The target is a SAM-dependent methyltransferase from Ignavibacteria, or possibly one domain of it.

Target sequence: MYAPVDKPAFWENKYKTDQANWDTKSYNPVFAELLDNYELIKTGKILIAGCGKGYDAIIAAQKKYKVTAIDFSSTAINYAKQLAIQSNVNIEFLNEDIFTLSDDYSESFDLVYEYTTYCAINPERRKEFARKISSLIKKGGRLIAILFPVDKRESGPPFSIDVQEFYKNFSEYLHLELSNRQINSIKPRKGKEILQIYIKKWSMI

The binder is a nanobody, numbered sequentially along its chain rather than by an antibody scheme.

Starting sequence: QVQLQESGGGLVQAGGSLRLSCAASGSISSNHDMGWYRQAPGKQREFVAISLVEEIIYAGSVKGRFTISRDNAKNTVYLQMNSLEPEDTAVYYCNVNQGLKSYWGQGTQVTVSA

Co-folded model of the target and the binder:
């Protein structure tokens, strides 16, 4: 049978037993720097897909984005809510499964942020994830993706990202606008992250 | 600042080949990424190929026909385009990424006639 990562209980157990090894206890500096780059990224509504403990959601809110943050782990969401209160920011938190998020959110976001969710989900669902994420983006809106880990590990989570596969999955819906490996990653992740920015394809009509 | 100079565009019959080059000048770090994008009239700019440090990515429509390569000593990226089709007609743009800064060339026209 496949990895138990499809079930909230798997992730809840990791949090409760102090095995949240993915937790860097800070926002991603590449993301924070990108949000200040008004030539590439305009402020607006942003979805943080798989927000975890909320570090990146909070930095986006502090930079005046209208933030929605989703995670299916109730432990992660509860921590993120507390941190948002302490940080004096307003964030819409959704304790929901991204795969079943209501169609009311279709084309609702100027930006969607992907970091460490693609590598955490069941690899067999990566095409479904790309379709769902892309559906949430407004026409002319963008996906900000930080691919991690870009390596050749055989198991997970995190499951390795094949960059050509990631591109293939999203390019059905989005155009790759920027791909950059020379980014200012934190030391533990240096050399294993790639920034990609995609823009949603416009209709022929 | 980084300045980009593309060359090698032109008119070619279907099935033919062209080789584009793009030389980057100015303040270039050794860790920059280089690539090619294209834009046909009335369409969004689309990705063609990029050389990241240890990774090369091709758009599906060009994989197997186009080859990206680079000469780091010259800060130059090349795009060898074989088996050209009329659908490859576009302005081709060189792209260099360095940190979060993205630099673009003026573009070179590639026209593929039937």
């Amino acid at each position: 049978m496949y990895a138990p990562v499809d079930k909230p209980a798997f992730w809840e157990n990791k949090y409760k037993t102090d095995q949240a090894n993915w937790d860097t206890k800070s926002y991603n500096p590449v993301f924070a720097e990108l949000l200040d780059n008004y030539e590439l990224i305009k402020t607006g509504k942003i979805l943080i897909a798989g927000c975890g403990k909320g570090y990146d959601a909070i930095i986006a809110a502090q930079k005046k984005y209208k933030v929605t943050a989703i995670d299916f782990s109730s432990t992660a969401i509860n921590y993120a809510k507390q941190l948002a209160i302490q940080s004096n920011v307003n964030i819409e938190f959704l304790n929901e499964d991204i795969f079943t998020l209501s169609d009311d959110y279709s084309e609702s976001f100027d930006l969607v942020y992907e970091y460490t969710t693609y590598c955490a989900i069941n690899p067999e669902r990566r095409k479904e994830f790309a379709r769902k994420i892309s559906s949430l983006i407004k026409k002319g809106g963008r996906l900000i993706a930080i691919l991690f880990p870009v390596d050749k590990r055989e198991s997970g989570p995190p499951f390795s990202i094949d960059v050509q596969e990631f591109y293939k999955n999203f390019s059905e819906y989005l155009h790759l606008e920027l791909s950059n490996r020379q980014i200012n990653s934190i030391k533990p992740r240096k050399g294993k992250e790639i920034l990609q920015i995609y823009i949603k394809k416009w209709s022929m009509i | 600042q980084v300045q980009l100079q593309e060359s090698g565009g032109g008119l070619v019959q279907a099935g033919g080949s062209l080789r584009l080059s793009c030389a980057a000048s100015g303040s270039i770090s050794s860790n920059h990424d280089m690539g090619w994008y294209r834009q046909a009239p009335g369409k969004q700019r689309e990705f063609v190929a990029i050389s990241l440090v240890e990774e090369i990515i091709y758009a599906g429509s060009v994989k197997g026909r186009f080859t990206i390569s680079r000469d780091n000593a010259k800060n130059t990226v090349y795009l060898q385009m074989n088996s050209l089709e009329p659908e490859d007609t576009a302005v081709y743009y060189c792209n260099v990424n360095q940190g979060l800064k993205s630099y673009w060339g003026q573009g070179t026209q590639v026209t593929v006639s039937a």

The site centres on a target strand, Leu176 to Asn180, and the following loop, which carries Arg181 and Gln182. Nearby helices contribute Glu33 and Leu34, and Val163, Gln164 and Tyr167. Below, substituted residues are the binder's, and the residues they touch are the target's. Every structure and outcome is computed, with nothing measured in a lab.

Glu55, in CDR2, rests against Val150 and Val163. What does Glu55Asp do, keeping the charge on a shorter side chain?

Result: It is predicted to be neutral and is not kept. Asp55 only grazes Val163, while the binder's Leu52 moves onto that valine, perhaps compensating.

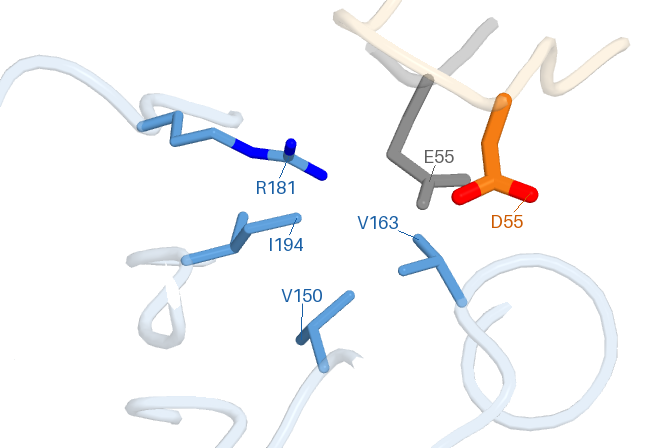
Glu55Asp near Val150 and Val163, with the old side chain gray, the new one orange and target residues blue. Only one of the repeated predictions is pictured each time, with dashes for its possible hydrogen bonds; the text follows the consensus of the predictions, so the two can differ.

Also in CDR2, Glu54 brushes Arg181, and Ile57 lies against Val163 and Tyr167. How does Glu54Met with Ile57Gln fare?

Result: The candidate ranks worse and is dropped. Met54 finds no lasting partner, while Gln57 keeps both contacts and hydrogen-bonds to Gln196. A polar amide may suit this hydrophobic patch poorly, though either substitution could be responsible.

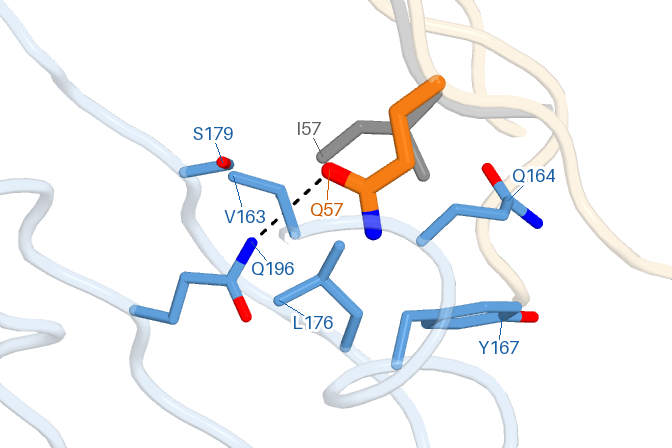
Ile57Gln with Val163, Tyr167 and Gln196.

Gly99, in CDR3, hydrogen-bonds through its backbone to Asn180. What happens with Gly99Glu?

Result: It underperforms in silico and is discarded. The hydrogen bond disappears, and the binder's Ile50 and Leu52 leave Ser179. A negative charge may be unwelcome this near the target's Glu33.

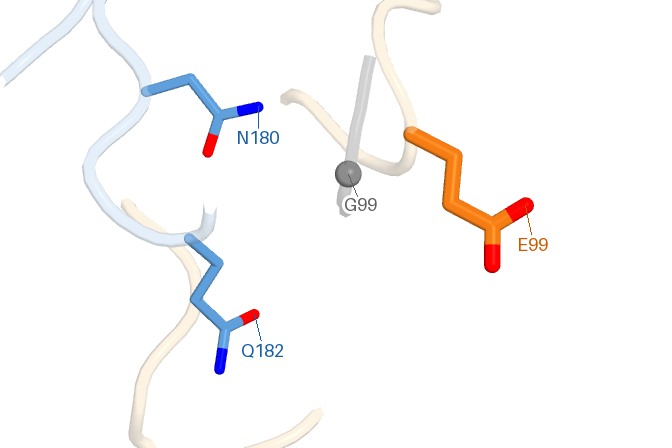
Gly99Glu beside Asn180 and Gln182.

In CDR2, the backbone of Tyr58 bonds to Gln164, and Ala59 just reaches Tyr167. What follows from Tyr58Asp plus Ala59Leu?

Result: The pair is predicted to impair binding and is rejected. Asp58 keeps the backbone bond, and Leu59 meets Val163, Gln164 and Tyr167. However, the binder's Leu52 and Glu55 lose contacts, so the added bulk may shift the loop.

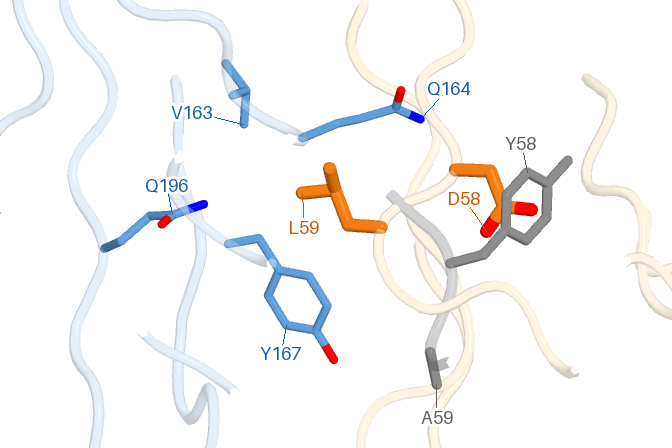
Tyr58Asp and Ala59Leu near Val163, Gln164 and Tyr167, with the old binder laid onto the new pose.

Asp33, in CDR1, leans on Arg181 and hydrogen-bonds to the backbone of Arg181 and Gln182. Ile50, in CDR2, sits against Ser179. How do Asp33Ile and Ile50Tyr compare with the start?

Result: They rank far worse and are not adopted. Ile33 touches Ser179 but cannot make the old hydrogen bonds. Tyr50 covers Leu176 and Ser179, and the binder's Leu52 loses Ser179 and Ile194. Two larger side chains plausibly crowd the strand.

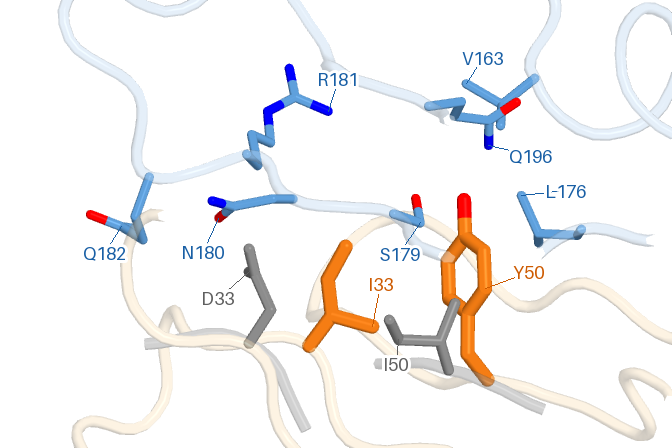
Asp33Ile and Ile50Tyr along Leu176, Ser179, Arg181 and Gln182.

What about Asp33Ser alone, at that same point of contact with Arg181 and Gln182?

Result: It outperforms the start in silico and becomes the best design so far. Ser33 gives up the hydrogen bonds and only skims Ser179 and Asn180, so its contacts do not explain the gain. A small, uncharged side chain may simply be easier to bury here.

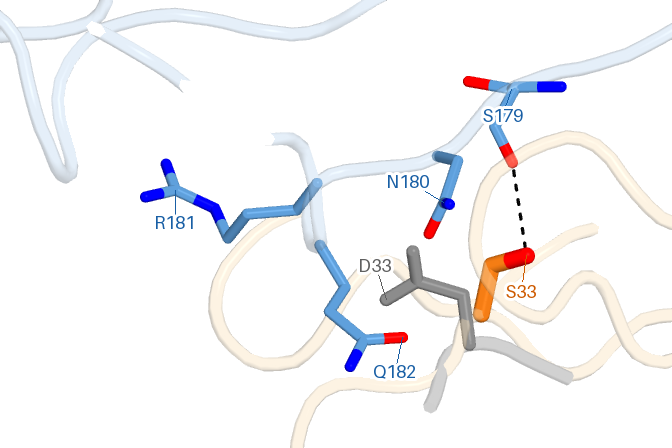
Asp33Ser beside Ser179, Asn180, Arg181 and Gln182.

With Ser33 in place, Glu55 forms a salt bridge with Arg181 besides touching Val150 and Val163. Ile57 still lies on Val163 and Tyr167. What is the effect of Glu55Asp with Ile57Ala?

Result: The combination is predicted to be strongly deleterious and is dropped. Asp55 keeps the salt bridge but loses Val150, and Ala57 no longer reaches Tyr167. Since Glu55Asp was neutral earlier, lost hydrophobic cover at 57 is the likelier cause, although the background has changed.

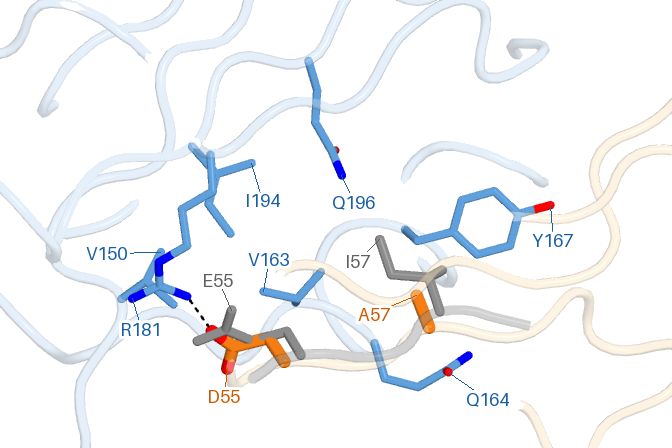
Glu55Asp and Ile57Ala with Val150, Val163, Tyr167 and Arg181.

Ser33 lightly touches Ser179 and Asn180, and Tyr58 has its backbone bond to Gln164. How does Ser33Arg with Tyr58Asp rank?

Result: Far worse, so it is discarded. No reliable bound arrangement emerges. A long, positive side chain near Arg181 is a plausible problem, but it is not tested alone.

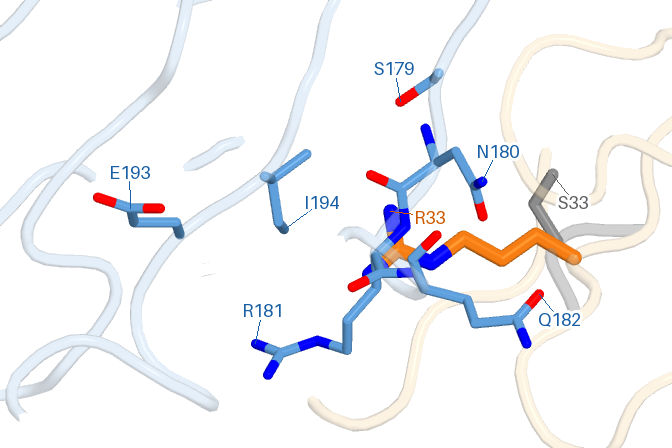
Ser33Arg near Ser179, Asn180 and Arg181, with the variant laid onto the earlier design's pose.

Val53, in CDR2, grazes Arg181, while the Gly99 backbone bonds to Asn180. What do Val53Leu and Gly99Phe bring?

Result: The ranking hardly moves, and neither is kept. Leu53 settles against Arg181. Phe99 lies on Gln182 and Asn184 and forms a backbone-to-backbone bond with Gln182. There is evidently room for a ring, but the extra contacts bring no net gain.

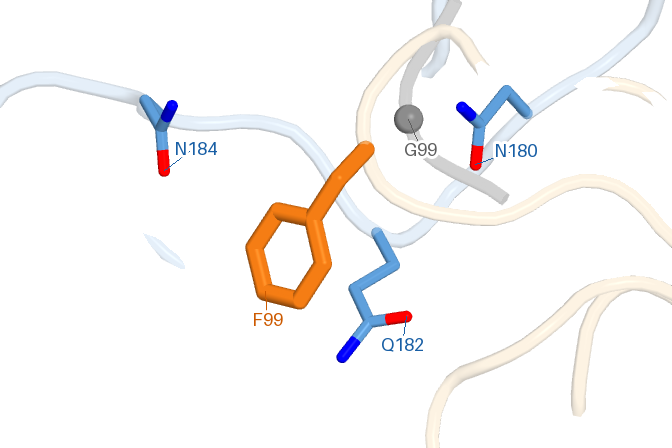
Gly99Phe with Asn180, Gln182 and Asn184.

Ile56, in CDR2, makes only glancing contact with Gln164, the partner of the Tyr58 backbone. What comes of Ile56Val with Tyr58Asp?

Result: The pair is predicted to be neutral and is left behind. Both contacts persist, as expected when one is marginal and the other uses the main chain. This hints that Asp58 was not the main problem in its earlier pairings.

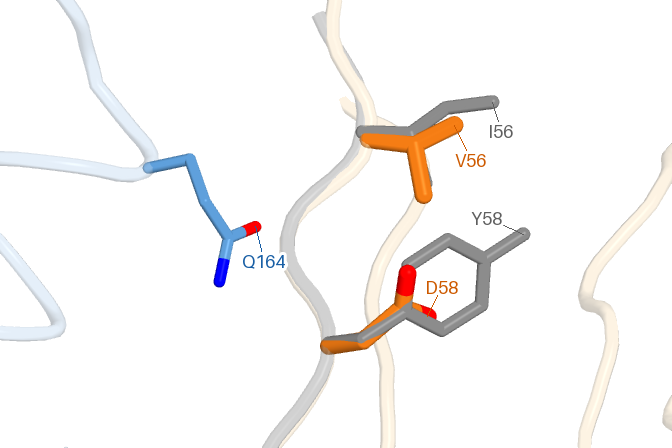
Ile56Val and Tyr58Asp beside Gln164.

Glu55 touches Val150 and Val163 while pairing with Arg181. What does an aromatic ring do there, in Glu55Phe?

Result: It underperforms badly in silico and is rejected. The nanobody adopts a different pose, with Phe55 against Leu40 and Arg142. Losing the salt bridge may remove an anchor for the original orientation.

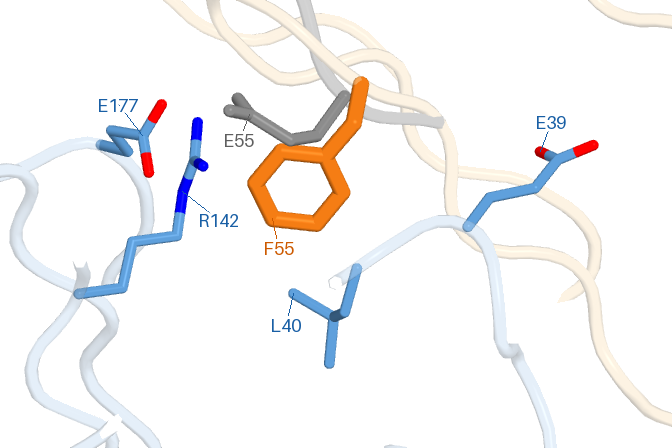
Glu55Phe near Leu40 and Arg142, with the old binder laid onto the new pose.

Asn97, in CDR3, hydrogen-bonds to the Ser179 backbone and rests on Asn180, the two residues that Ser33 skims. How do Ser33Gln and Asn97Tyr fare together?

Result: They rank much worse and are dropped. The complex has no dependable pose. Both substitutions add bulk against the same stretch of strand, and either might obstruct it.

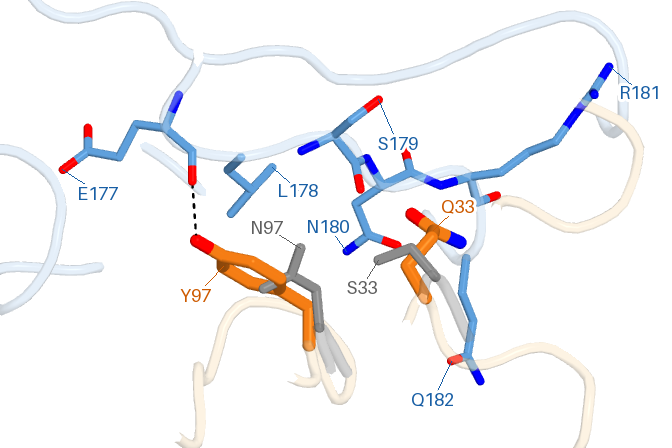
Ser33Gln and Asn97Tyr by Leu178, Ser179 and Asn180.

Glu55Leu puts a nonaromatic hydrophobic side chain where glutamate meets Val150, Val163 and Arg181. What is the outcome?

Result: It is predicted to impair binding severely and is not kept. The pose changes again, placing Leu55 against Tyr38, Leu40 and Arg142. Phenylalanine and leucine both lack the negative charge that aspartate retains, which suggests that the charge matters.

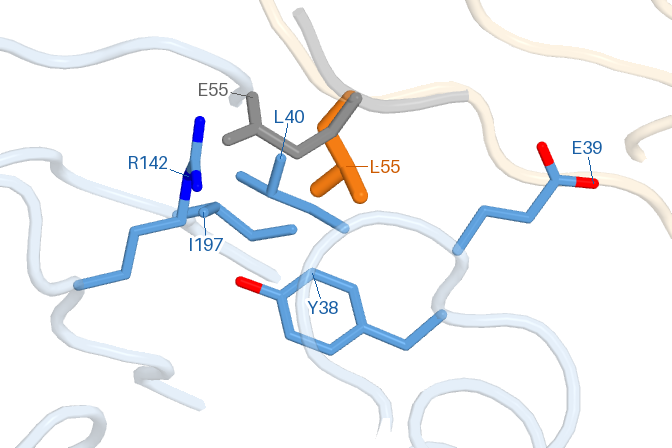
Glu55Leu near Tyr38, Leu40 and Arg142, with the old binder laid onto the new pose.

Ser33Thr adds one methyl group to the serine that skims Ser179 and Asn180. What difference does it make?

Result: The candidate ranks worse, so serine stays. Thr33 brushes those residues and Arg181, while the binder's Glu55 loses Val150. Space here seems tight, consistent with the poor showing of the pairs carrying isoleucine, arginine or glutamine at 33.

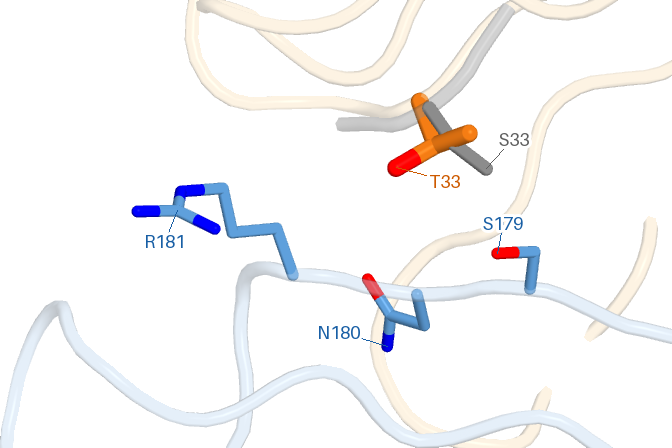
Ser33Thr beside Ser179, Asn180 and Arg181.

Leu100, in CDR3, sits on the target's Glu33 and Leu34, and Glu55 holds its contacts with Val150, Val163 and Arg181. What happens with Glu55Trp plus Leu100Arg?

Result: The pair is predicted to be highly deleterious and is discarded. No trustworthy pose is found. Losing the acid at 55 could suffice, so little can be concluded about Arg100.

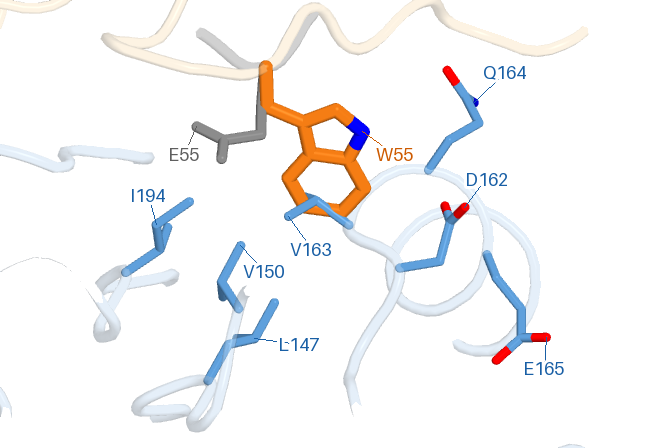
Glu55Trp near Val150, Val163 and Ile194, with the variant laid onto the earlier design's pose.

Ile56 grazes Gln164, and Leu100 lies on the target's Glu33 and Leu34. How does Ile56Gln with Leu100Ile perform?

Result: It is predicted to improve binding, and both substitutions enter the best design so far. Gln56 stays marginal, whereas Ile100 extends along the helix to Asn37 and Tyr38. The binder's Ser33 also gains a backbone bond to Asn180. A better fit at 100 is a reasonable guess, but neither substitution is tested alone.

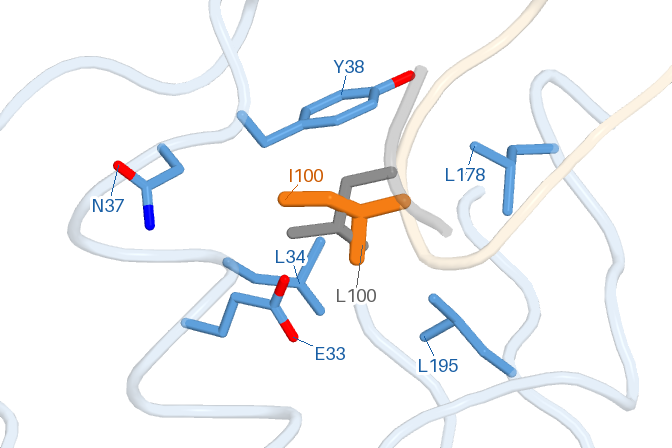
Leu100Ile against the target's Glu33, Leu34, Asn37 and Tyr38.

The Gly99 backbone now bonds to both Asn180 and Gln182, and the Tyr58 backbone still bonds to Gln164. What do Tyr58Phe and Gly99Leu change?

Result: The candidate ranks about level and is not adopted. Backbone bonds to all three partners survive. Leu99 adds contact with Gln182 and Ile183, but the binder's Ile100 loses Tyr38, possibly cancelling any benefit.

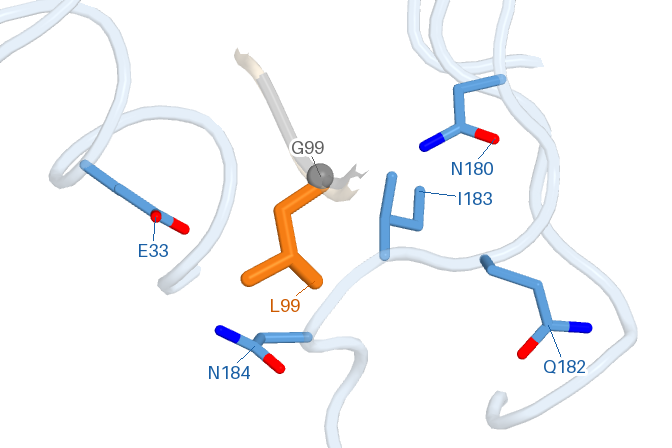
Gly99Leu with Asn180, Gln182 and Ile183.

Asn31, in CDR1, rests on Gln182, one of the partners of the Gly99 backbone. What about Asn31His with Gly99His?

Result: The predicted effect is neutral, and neither is carried forward. His31 keeps Gln182. His99 retains the backbone bonds, touches Ile183 and hydrogen-bonds to the target's Glu33 and Asn184. The binder's Ile100 again loses Tyr38, perhaps the same trade-off.

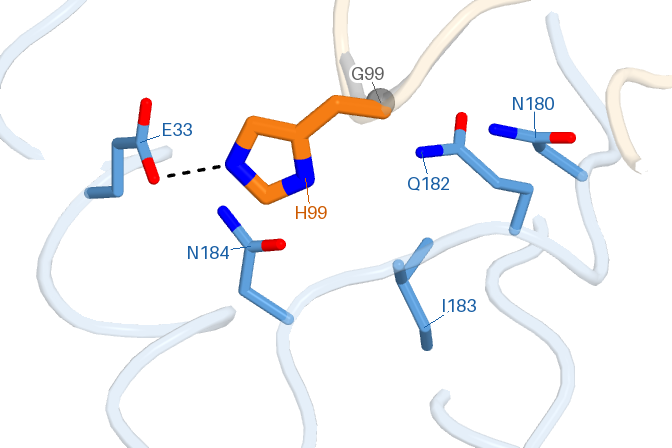
Gly99His with the target's Glu33, Gln182, Ile183 and Asn184.

The overall best design carries Asp33Ser, Ile56Gln and Leu100Ile. It ranks far better than the start, and its interface is predicted with confidence.

Final sequence: QVQLQESGGGLVQAGGSLRLSCAASGSISSNHSMGWYRQAPGKQREFVAISLVEEQIYAGSVKGRFTISRDNAKNTVYLQMNSLEPEDTAVYYCNVNQGIKSYWGQGTQVTVSA

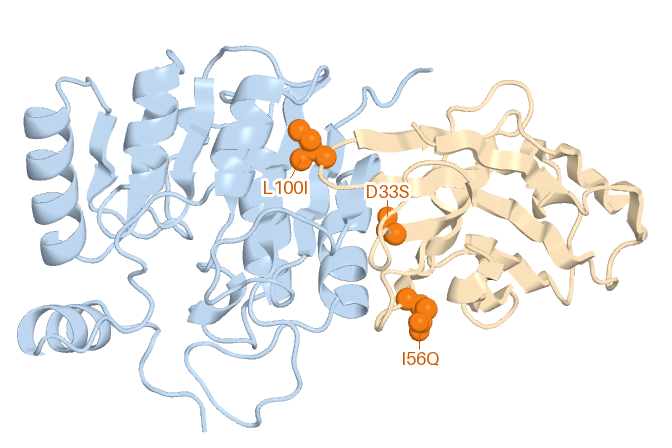
The whole final complex, with the target pale blue, the binder pale orange and the side chains that differ from the start as orange spheres.

The predictions favor a binder that hydrogen-bonds closely along the target's Ser179 to Gln182, using a small serine at 33, Asn97 and the backbone at 99. Beside this, they favor an acid at 55 facing Arg181 and hydrophobic cover on both flanks: Ile57 on Val163 and Tyr167, and Ile100 on the helix bearing Leu34. Ile50, Leu52 and the framework's Phe47 supply further packing.

Positions 56 and 58 appear tolerant, and 99 accepts several uncharged side chains without net gain. The predictions argue against anything larger than serine at 33, hydrophobic residues at 55 and glutamate at 99. On the weaker evidence of paired substitutions, they also discourage a small or polar residue at 57 and added bulk at 50, 59 or 97.